This site on the DUF1311 domain-containing protein from Enterobacterales poses a mixed chemical problem. Its helices expose nonpolar side chains among acidic ones, and an adjoining loop is largely polar, so a binder has to cover greasy surface while satisfying the charged and hydrogen-bonding groups beside it. The structures and binding outcomes described here are all computed rather than measured.

Target sequence: MKVSNFLIITIFFSFSINAAFTEPEMSQLNDINEKYIKEAEIAKKKLNASIKESISNLPKERSNILRLHKLLEEATKEKCRLMILESLNTDAEIASKYECLANEYNSESKFFRSIY

The starting design, a 78-residue minibinder: EEIKLSSARKPGDDIAFNLRYTLNGKAAEVKIWKEGDKWKLVLVLPKTGEVIDKAEASSPREAVRKAKRLAKKYLESQ

Predicted structure:
């Protein structure tokens, strides 16, 4: 009864201003997951740029740099798999995975920028 | 018996993570949400919602690690 009147008023003002705020994914879970996925994407793009820069600085080492990157990809995959084992199949899985990936990609980017 | 973790997420939950811990047939939930740059945790009893303990963290992995610590401490004392 009292809650019904409050909901009607909220809906009127929400529709004109905050239509997207009532979407099913308004939970923090979706927002947190998307944030960490985007952070990992940004970190991966930075890593790719750092690899390209390192090849430009050391062109005779191109095949060795690409081989190192492949080894690091496999290492990162296993490190992050181990780091998130206790979060598997829970709300925390996605954010934990992509936080781990972002951290690893940023560390790898730092390395590739350090060789010349 | 090792402590086990599963999802406690329910329809309409608006928090970051809702985690259920079980040990020796007993259960507790940790509700986790983000406020600004902080991650807030409350350990609750599933049936009553009573808050048993609280913590804060700075990342989602730290939050899950602390959640397990809070739940384990409580469940082992039961």
């Amino acid at each position: 009864m009292k809650v019904s009147n409050f909901l009607i008023i909220t809906i009127f003002f929400s529709f004109s201003i905050n239509a997207a705020f009532t979407e099913p994914e308004m939970s923090q879970l979706n927002d947190i997951n998307e944030k960490y996925i985007k952070e990992a994407e940004i970190a991966k793009k930075k890593l790719n740029a750092s690899i390209k820069e390192s090849i430009s600085n050391l062109p005779k080492e191109r095949s060795n740099i690409l081989r190192l990157h492949k080894l690091l990809e496999e290492a990162t995959k296993e490190k992050c798999r181990l780091m998130i084992l206790e979060s598997l199949n829970t709300d925390a899985e996605i954010a934990s995975k992509y936080e781990c990936l972002a951290n690893e990609y940023n560390s790898e980017s730092k390395f590739f920028r350090s060789i010349y | 018996e090792e402590i086990k973790l599963s999802s406690a997420r329910k329809p309409g939950d608006d928090i970051a993570f809702n985690l259920r811990y079980t040990l020796n047939g007993k259960a507790a939930e940790v509700k986790i949400w983000k406020e600004g740059d902080k991650w807030k945790l409350v350990l609750v009893l599933p049936k009553t919602g009573e808050v048993i303990d609280k913590a804060e963290a700075s990342s989602p992995r730290e939050a899950v690690r602390k959640a397990k610590r809070l739940a384990k401490k409580y469940l082992e004392s039961q």

Each variant changes the best design so far and is compared with it.

## Ser59Asp

The binder's Ser59, in a loop, only grazes the target's Glu99. The model suggests that Ser59Asp leaves affinity lower than before. No reliable bound structure emerges, but repulsion between neighbouring carboxylates is a plausible cause.

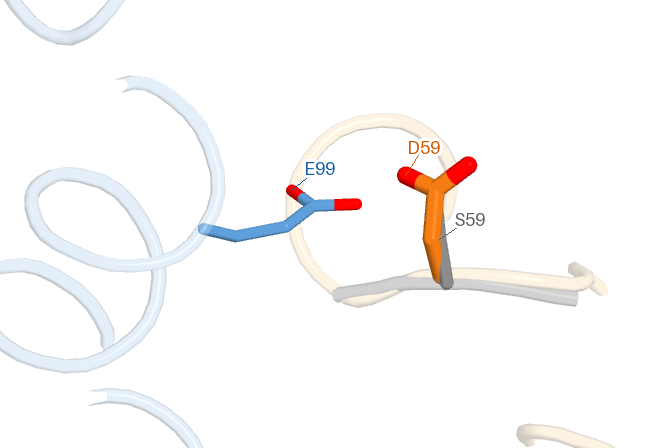
Ser59Asp beside the target's Glu99, with the old side chain gray, the new one orange and the target blue. Each close-up shows one of several predicted models, with close polar atoms joined by dashes; a bond that most other predictions lack is treated as absent in the text.

## Ala16Arg

Ala16, on the binder's second strand, rests against the target's Gln28. Predicted affinity after Ala16Arg turns out far lower. The binder cannot be placed with confidence, perhaps because a long, charged side chain does not fit where a methyl group sits.

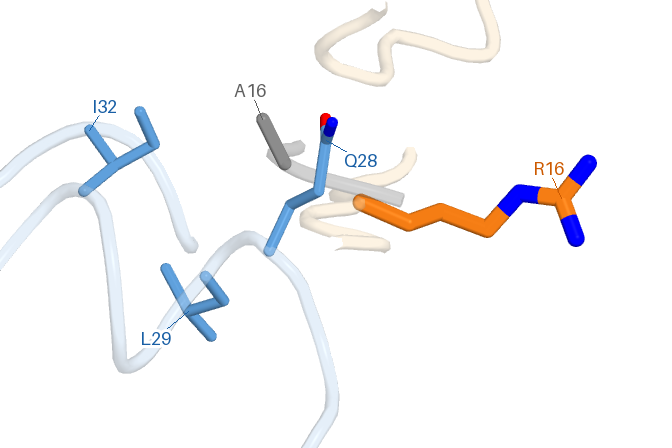
Ala16Arg laid onto the earlier pose, with the target's Gln28, Leu29 and Ile32.

## Phe17Trp/Lys68Asn

Phe17, on the second strand, contacts the target's Leu29, Asp91 and Ala92, while Lys68, on the binder's helix, forms a salt bridge with the target's Glu86. The Phe17Trp/Lys68Asn variant is expected to bind worse. Its placement is uncertain, and the bulkier ring, the missing charge or both could be responsible.

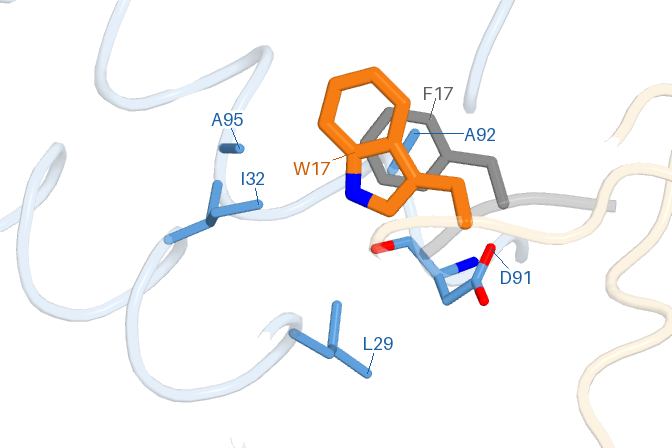
Phe17Trp among the target's Leu29, Ile32, Asp91, Ala92 and Ala95.

## Phe17Leu

Phe17Leu alone replaces the ring lying against the target's Leu29, Asp91 and Ala92. Computed affinity falls sharply relative to the best design so far, and no dependable complex results. Leucine is still nonpolar, so greasiness alone seems insufficient here.

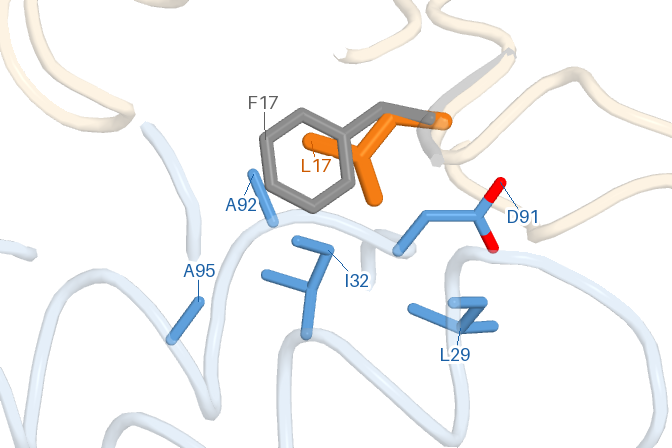
Phe17Leu overlaid on the earlier pose, near the target's Leu29, Asp91 and Ala92.

## Pro60Leu/Lys68Tyr

Pro60 opens the binder's helix against the target's Tyr36, Ala95 and Glu99, and Lys68 pairs with the target's Glu86. The predicted verdict on Pro60Leu/Lys68Tyr is a severely impaired binder, with no convincing docked arrangement. Proline may offer both a compact fit and a good helix start, but its loss cannot be separated from the lysine's.

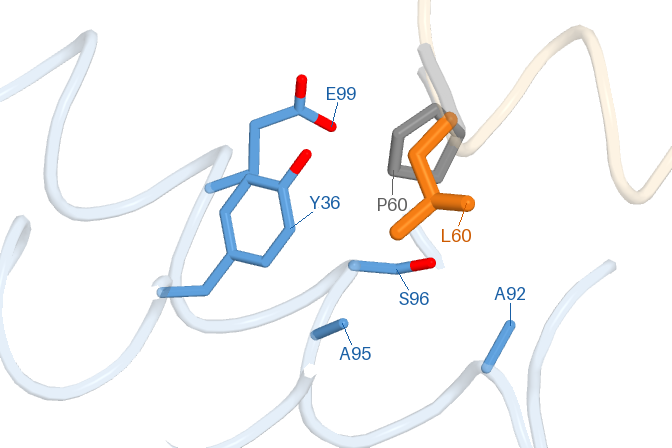
Pro60Leu with the target's Tyr36, Ala95 and Glu99.

## Lys34His

Lys34, on the third strand, makes a backbone hydrogen bond to the target's Gln28 and lies near the like charge of the target's Lys35. The model estimates that Lys34His leaves binding about the same, so it is not kept. Histidine retains the hydrogen bond and reaches the target's Ile32, while the binder's Pro60 loses touch with the target's Ala95. Gain and loss may cancel.

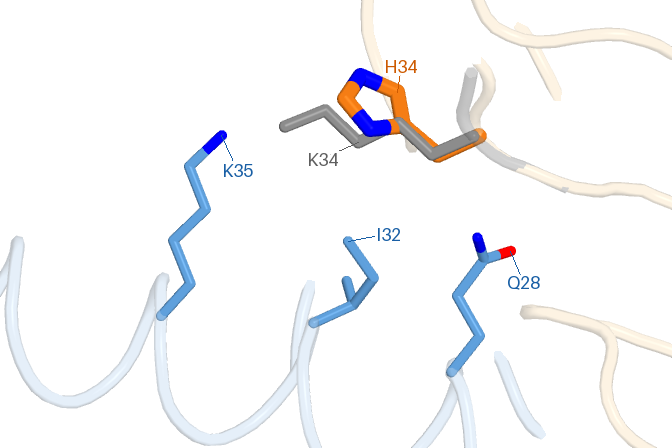
Lys34His beside the target's Gln28, Ile32 and Lys35.

## Phe17Ile

Phe17Ile substitutes a branched aliphatic side chain for the ring that meets the target's Leu29, Asp91 and Ala92. The model suggests much lower affinity and finds no trustworthy binding mode. Isoleucine generally suits strands, so the trouble probably lies in side-chain shape and reach.

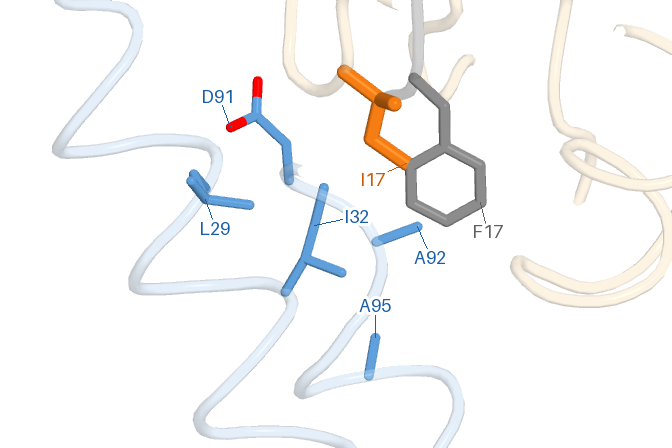
Phe17Ile facing the target's Leu29, Asp91 and Ala92.

## Lys34Leu

Lys34Leu removes the charge near the target's Lys35, at the position whose backbone bonds to the target's Gln28. Predicted affinity turns out higher, making this the best design so far. Leucine keeps the hydrogen bond and settles against the target's Ile32. Histidine also reaches that residue and is mostly uncharged, so leucine's advantage likely comes from a better nonpolar match, beyond any relief of repulsion.

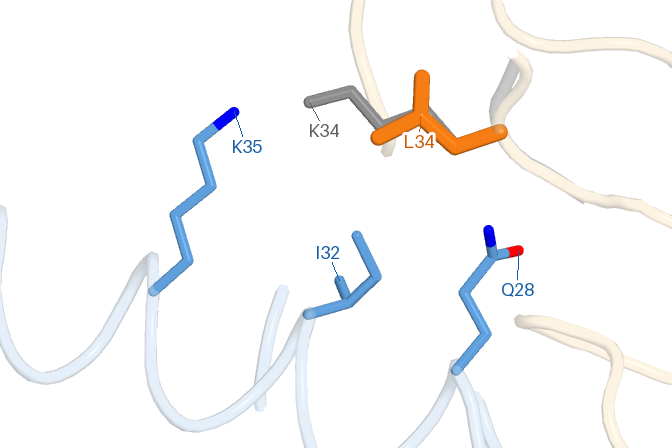
Lys34Leu with the target's Gln28, Ile32 and Lys35.

## Leu19Tyr/Lys68Arg

Leu19, on the second strand, brushes the target's Thr90 and Asp91, and Lys68 bridges to the target's Glu86. The Leu19Tyr/Lys68Arg variant is expected to bind worse. Tyrosine lies against both loop residues and hydrogen-bonds to the target's Thr90 and Ala92 backbone, and the binder's Trp39 gains contact with the target's Tyr36. However, Arg68 finds no steady partner, the binder's Leu5 leaves Thr90, and its Arg61 loses a backbone hydrogen bond to the target's Glu99. These losses seem to outweigh the gains, though neither change can be singled out.

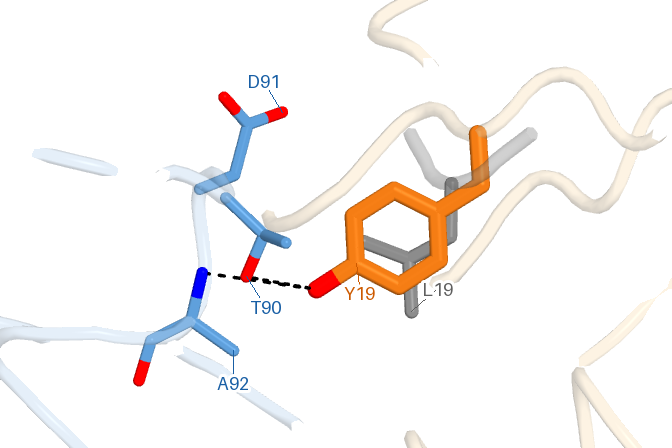
Leu19Tyr beside the target's Thr90, Asp91 and Ala92.

## Phe17Asn

In the best design so far, Phe17 touches the target's Ile32 and Ala95 as well as Leu29, Asp91 and Ala92. With Phe17Asn, computed affinity drops steeply and the complex is poorly defined. A small polar amide presumably cannot cover this mostly nonpolar patch.

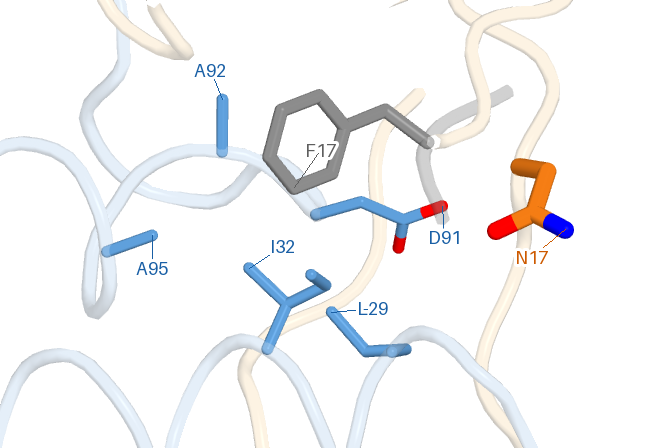
Phe17Asn laid onto the earlier pose, among the target's Leu29, Ile32, Asp91, Ala92 and Ala95.

## Ser59Arg

Ser59Arg puts a positive charge in the loop where serine skims the target's Glu99. The predicted verdict is a roughly equivalent binder, and serine stays. Arginine does form a salt bridge with Glu99, but the cost of desolvating and ordering it may consume the benefit.

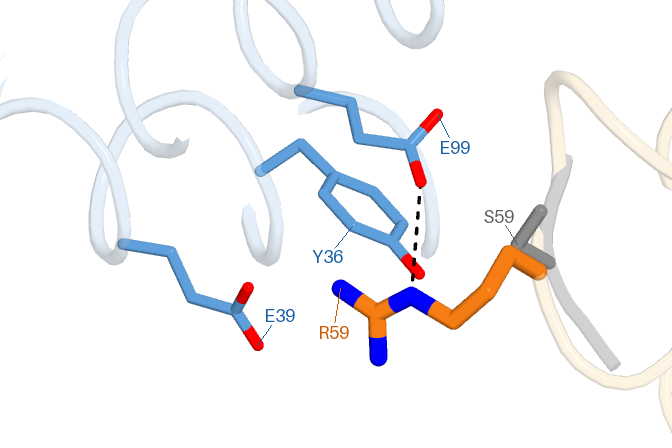
Ser59Arg with the target's Tyr36, Glu39 and Glu99.

## Phe17Glu

Phe17Glu puts an acid where the ring contacts the target's Leu29, Ile32, Asp91, Ala92 and Ala95. The model estimates that this greatly diminishes binding, and offers no reliable geometry. Glutamate probably sacrifices the ring's packing and may also repel Asp91.

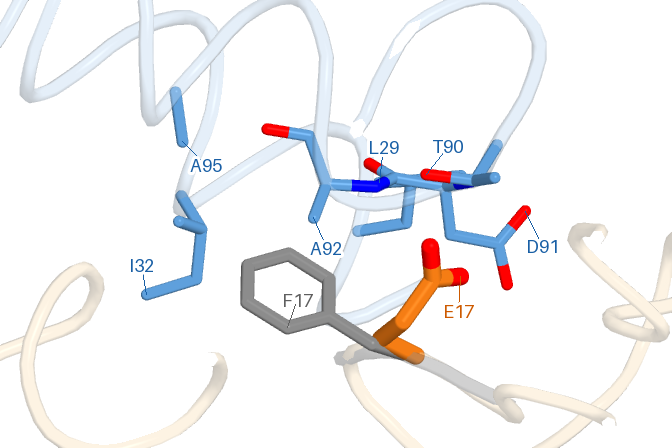
Phe17Glu overlaid on the earlier pose, near the target's Leu29, Ile32 and Asp91.

## Ala16Lys/Leu34Ile

The binder's Ala16 and Leu34 both make backbone hydrogen bonds to the target's Gln28. Alanine also nestles against that residue, and leucine against the target's Ile32. The model suggests that Ala16Lys/Leu34Ile leaves affinity far lower, with no secure placement. Crowding at position 16 would echo the arginine result, although isoleucine may contribute.

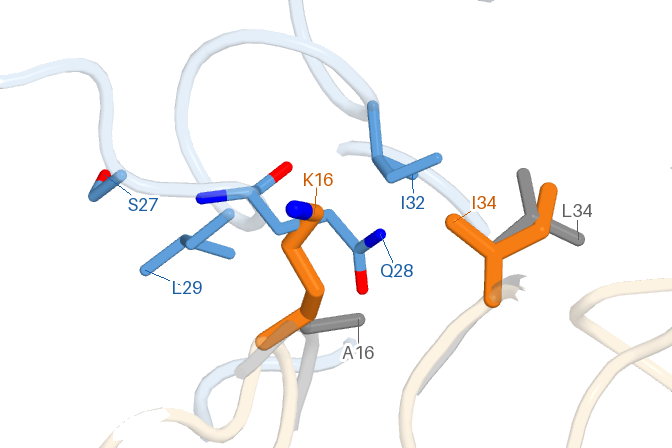
Ala16Lys/Leu34Ile laid onto the earlier pose, with the target's Ser27, Gln28, Leu29 and Ile32.

## Leu5Val/Arg61Met

Leu5, on the first strand, touches the target's Thr90. Arg61, on the binder's helix, lies along the target's Met83, Ser96 and Glu99, with a backbone hydrogen bond to the last. Predicted affinity after Leu5Val/Arg61Met turns out far higher, and both changes are carried forward.

The new residues preserve those contacts, and methionine adds the target's Cys100. Elsewhere, the binder's Ser7 and Ser59 gain hydrogen bonds to the target's Asp91 and Glu99, respectively, and its Leu19 closes onto Thr90. Methionine may fill this surface without burying a charge, and valine may let the sheet sit closer, but neither is tested alone.

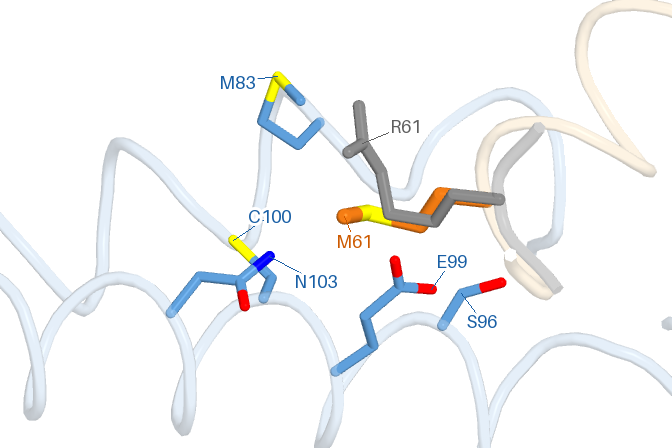
Arg61Met among the target's Met83, Ser96, Glu99, Cys100 and Asn103.

## Ser6Asp/Arg9His

Ser6, on the first strand, lightly touches the target's Asn89 and Thr90. Arg9, in a binder loop, lies against the target's Leu29 and Asp91, forming a salt bridge with the latter. The Ser6Asp/Arg9His variant is expected to bind worse. Histidine keeps the packing but loses the bridge, and aspartate only grazes Thr90, although the binder's Ser7 gains contacts with Thr90 and the Asp91 backbone. Both changes make the binder more negative near an acidic residue, which could explain the decline.

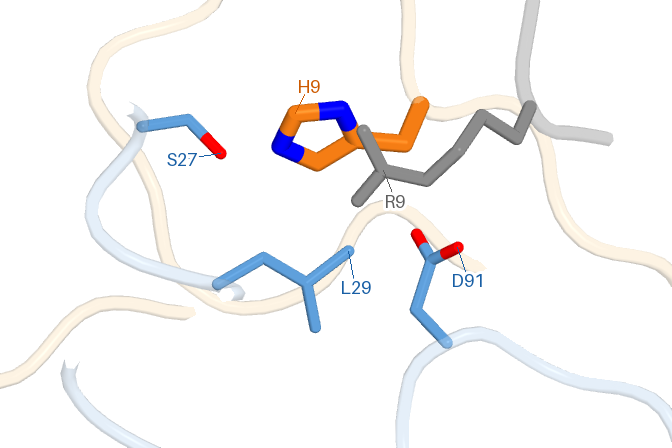
Arg9His beside the target's Ser27, Leu29 and Asp91.

## Met61Val

The binder's Met61 spans the target's Met83, Ser96, Glu99 and Cys100. With Met61Val, computed affinity decreases relative to the best design so far. Valine keeps the backbone hydrogen bond and the other contacts but falls short of Cys100. The binder's Lys68 regains its salt bridge with the target's Glu86, apparently without compensating, so reach at position 61 seems to matter.

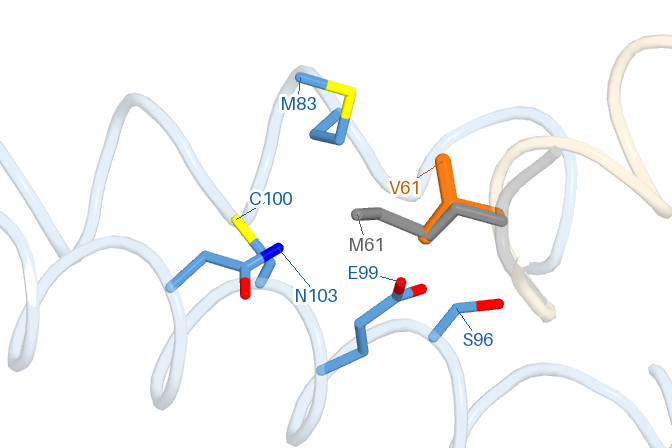
Met61Val with the target's Met83, Ser96, Glu99 and Cys100.

## Trp39Phe

Trp39, on the fourth strand, leans on the target's Ile32. The predicted verdict on Trp39Phe is an improved binder, and the change is kept. Phenylalanine still touches Ile32, while the binder's Phe17 no longer does. These contacts do not explain the gain, though the smaller ring may simply fit more comfortably.

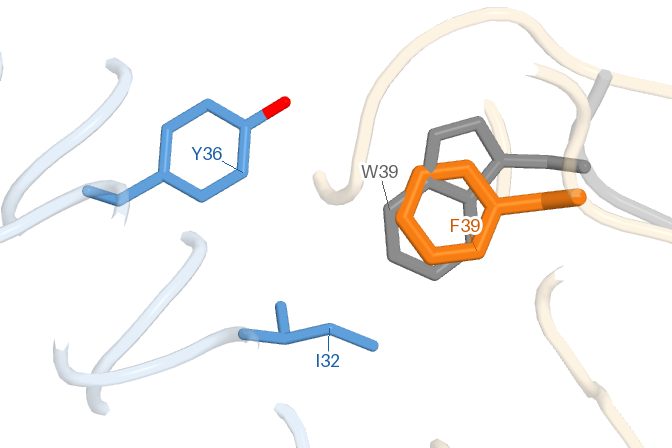
Trp39Phe beside the target's Ile32 and Tyr36.

## What this target wants

The best design overall carries Leu5Val/Lys34Leu/Trp39Phe/Arg61Met. It is predicted to bind far better than the start, with a confidently modelled interface.

Final sequence: EEIKVSSARKPGDDIAFNLRYTLNGKAAEVKIWLEGDKFKLVLVLPKTGEVIDKAEASSPMEAVRKAKRLAKKYLESQ

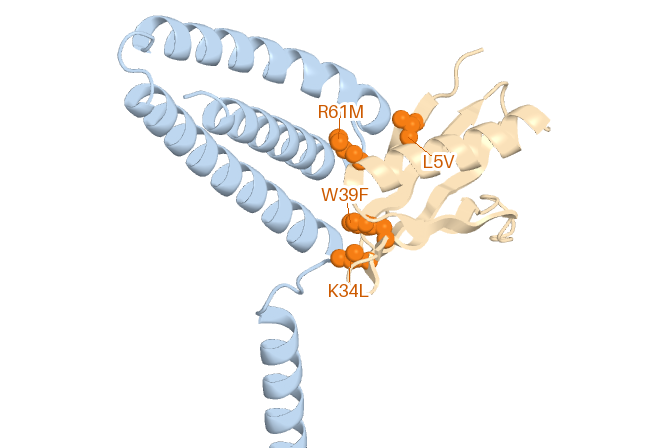
The whole final complex, with the target pale blue, the binder pale orange and side chains that differ from the start as orange spheres.

The predictions favor an interface built around the binder's second strand: phenylalanine at 17 against the target's Leu29, Asp91 and Ala92, a small residue at 16, and backbone hydrogen bonds from positions 16 and 18 to the target's Gln28 and Asp91. Leucine at 34 and phenylalanine at 39 suit the target's Ile32. On the helix, a long, uncharged methionine at 61 reaches the target's Cys100 and is favored together with valine at 5. The binder's Pro60 and its salt-bridging Arg9 look worth keeping, although both are altered only in paired changes.

The predictions argue against aliphatic or polar replacements at 17, long basic side chains at 16, a short one at 61, and acids near the target's Asp91 or Glu99. An added salt bridge or hydrogen bond is no guarantee of improvement, and the favored changes all install nonpolar side chains of suitable size and shape.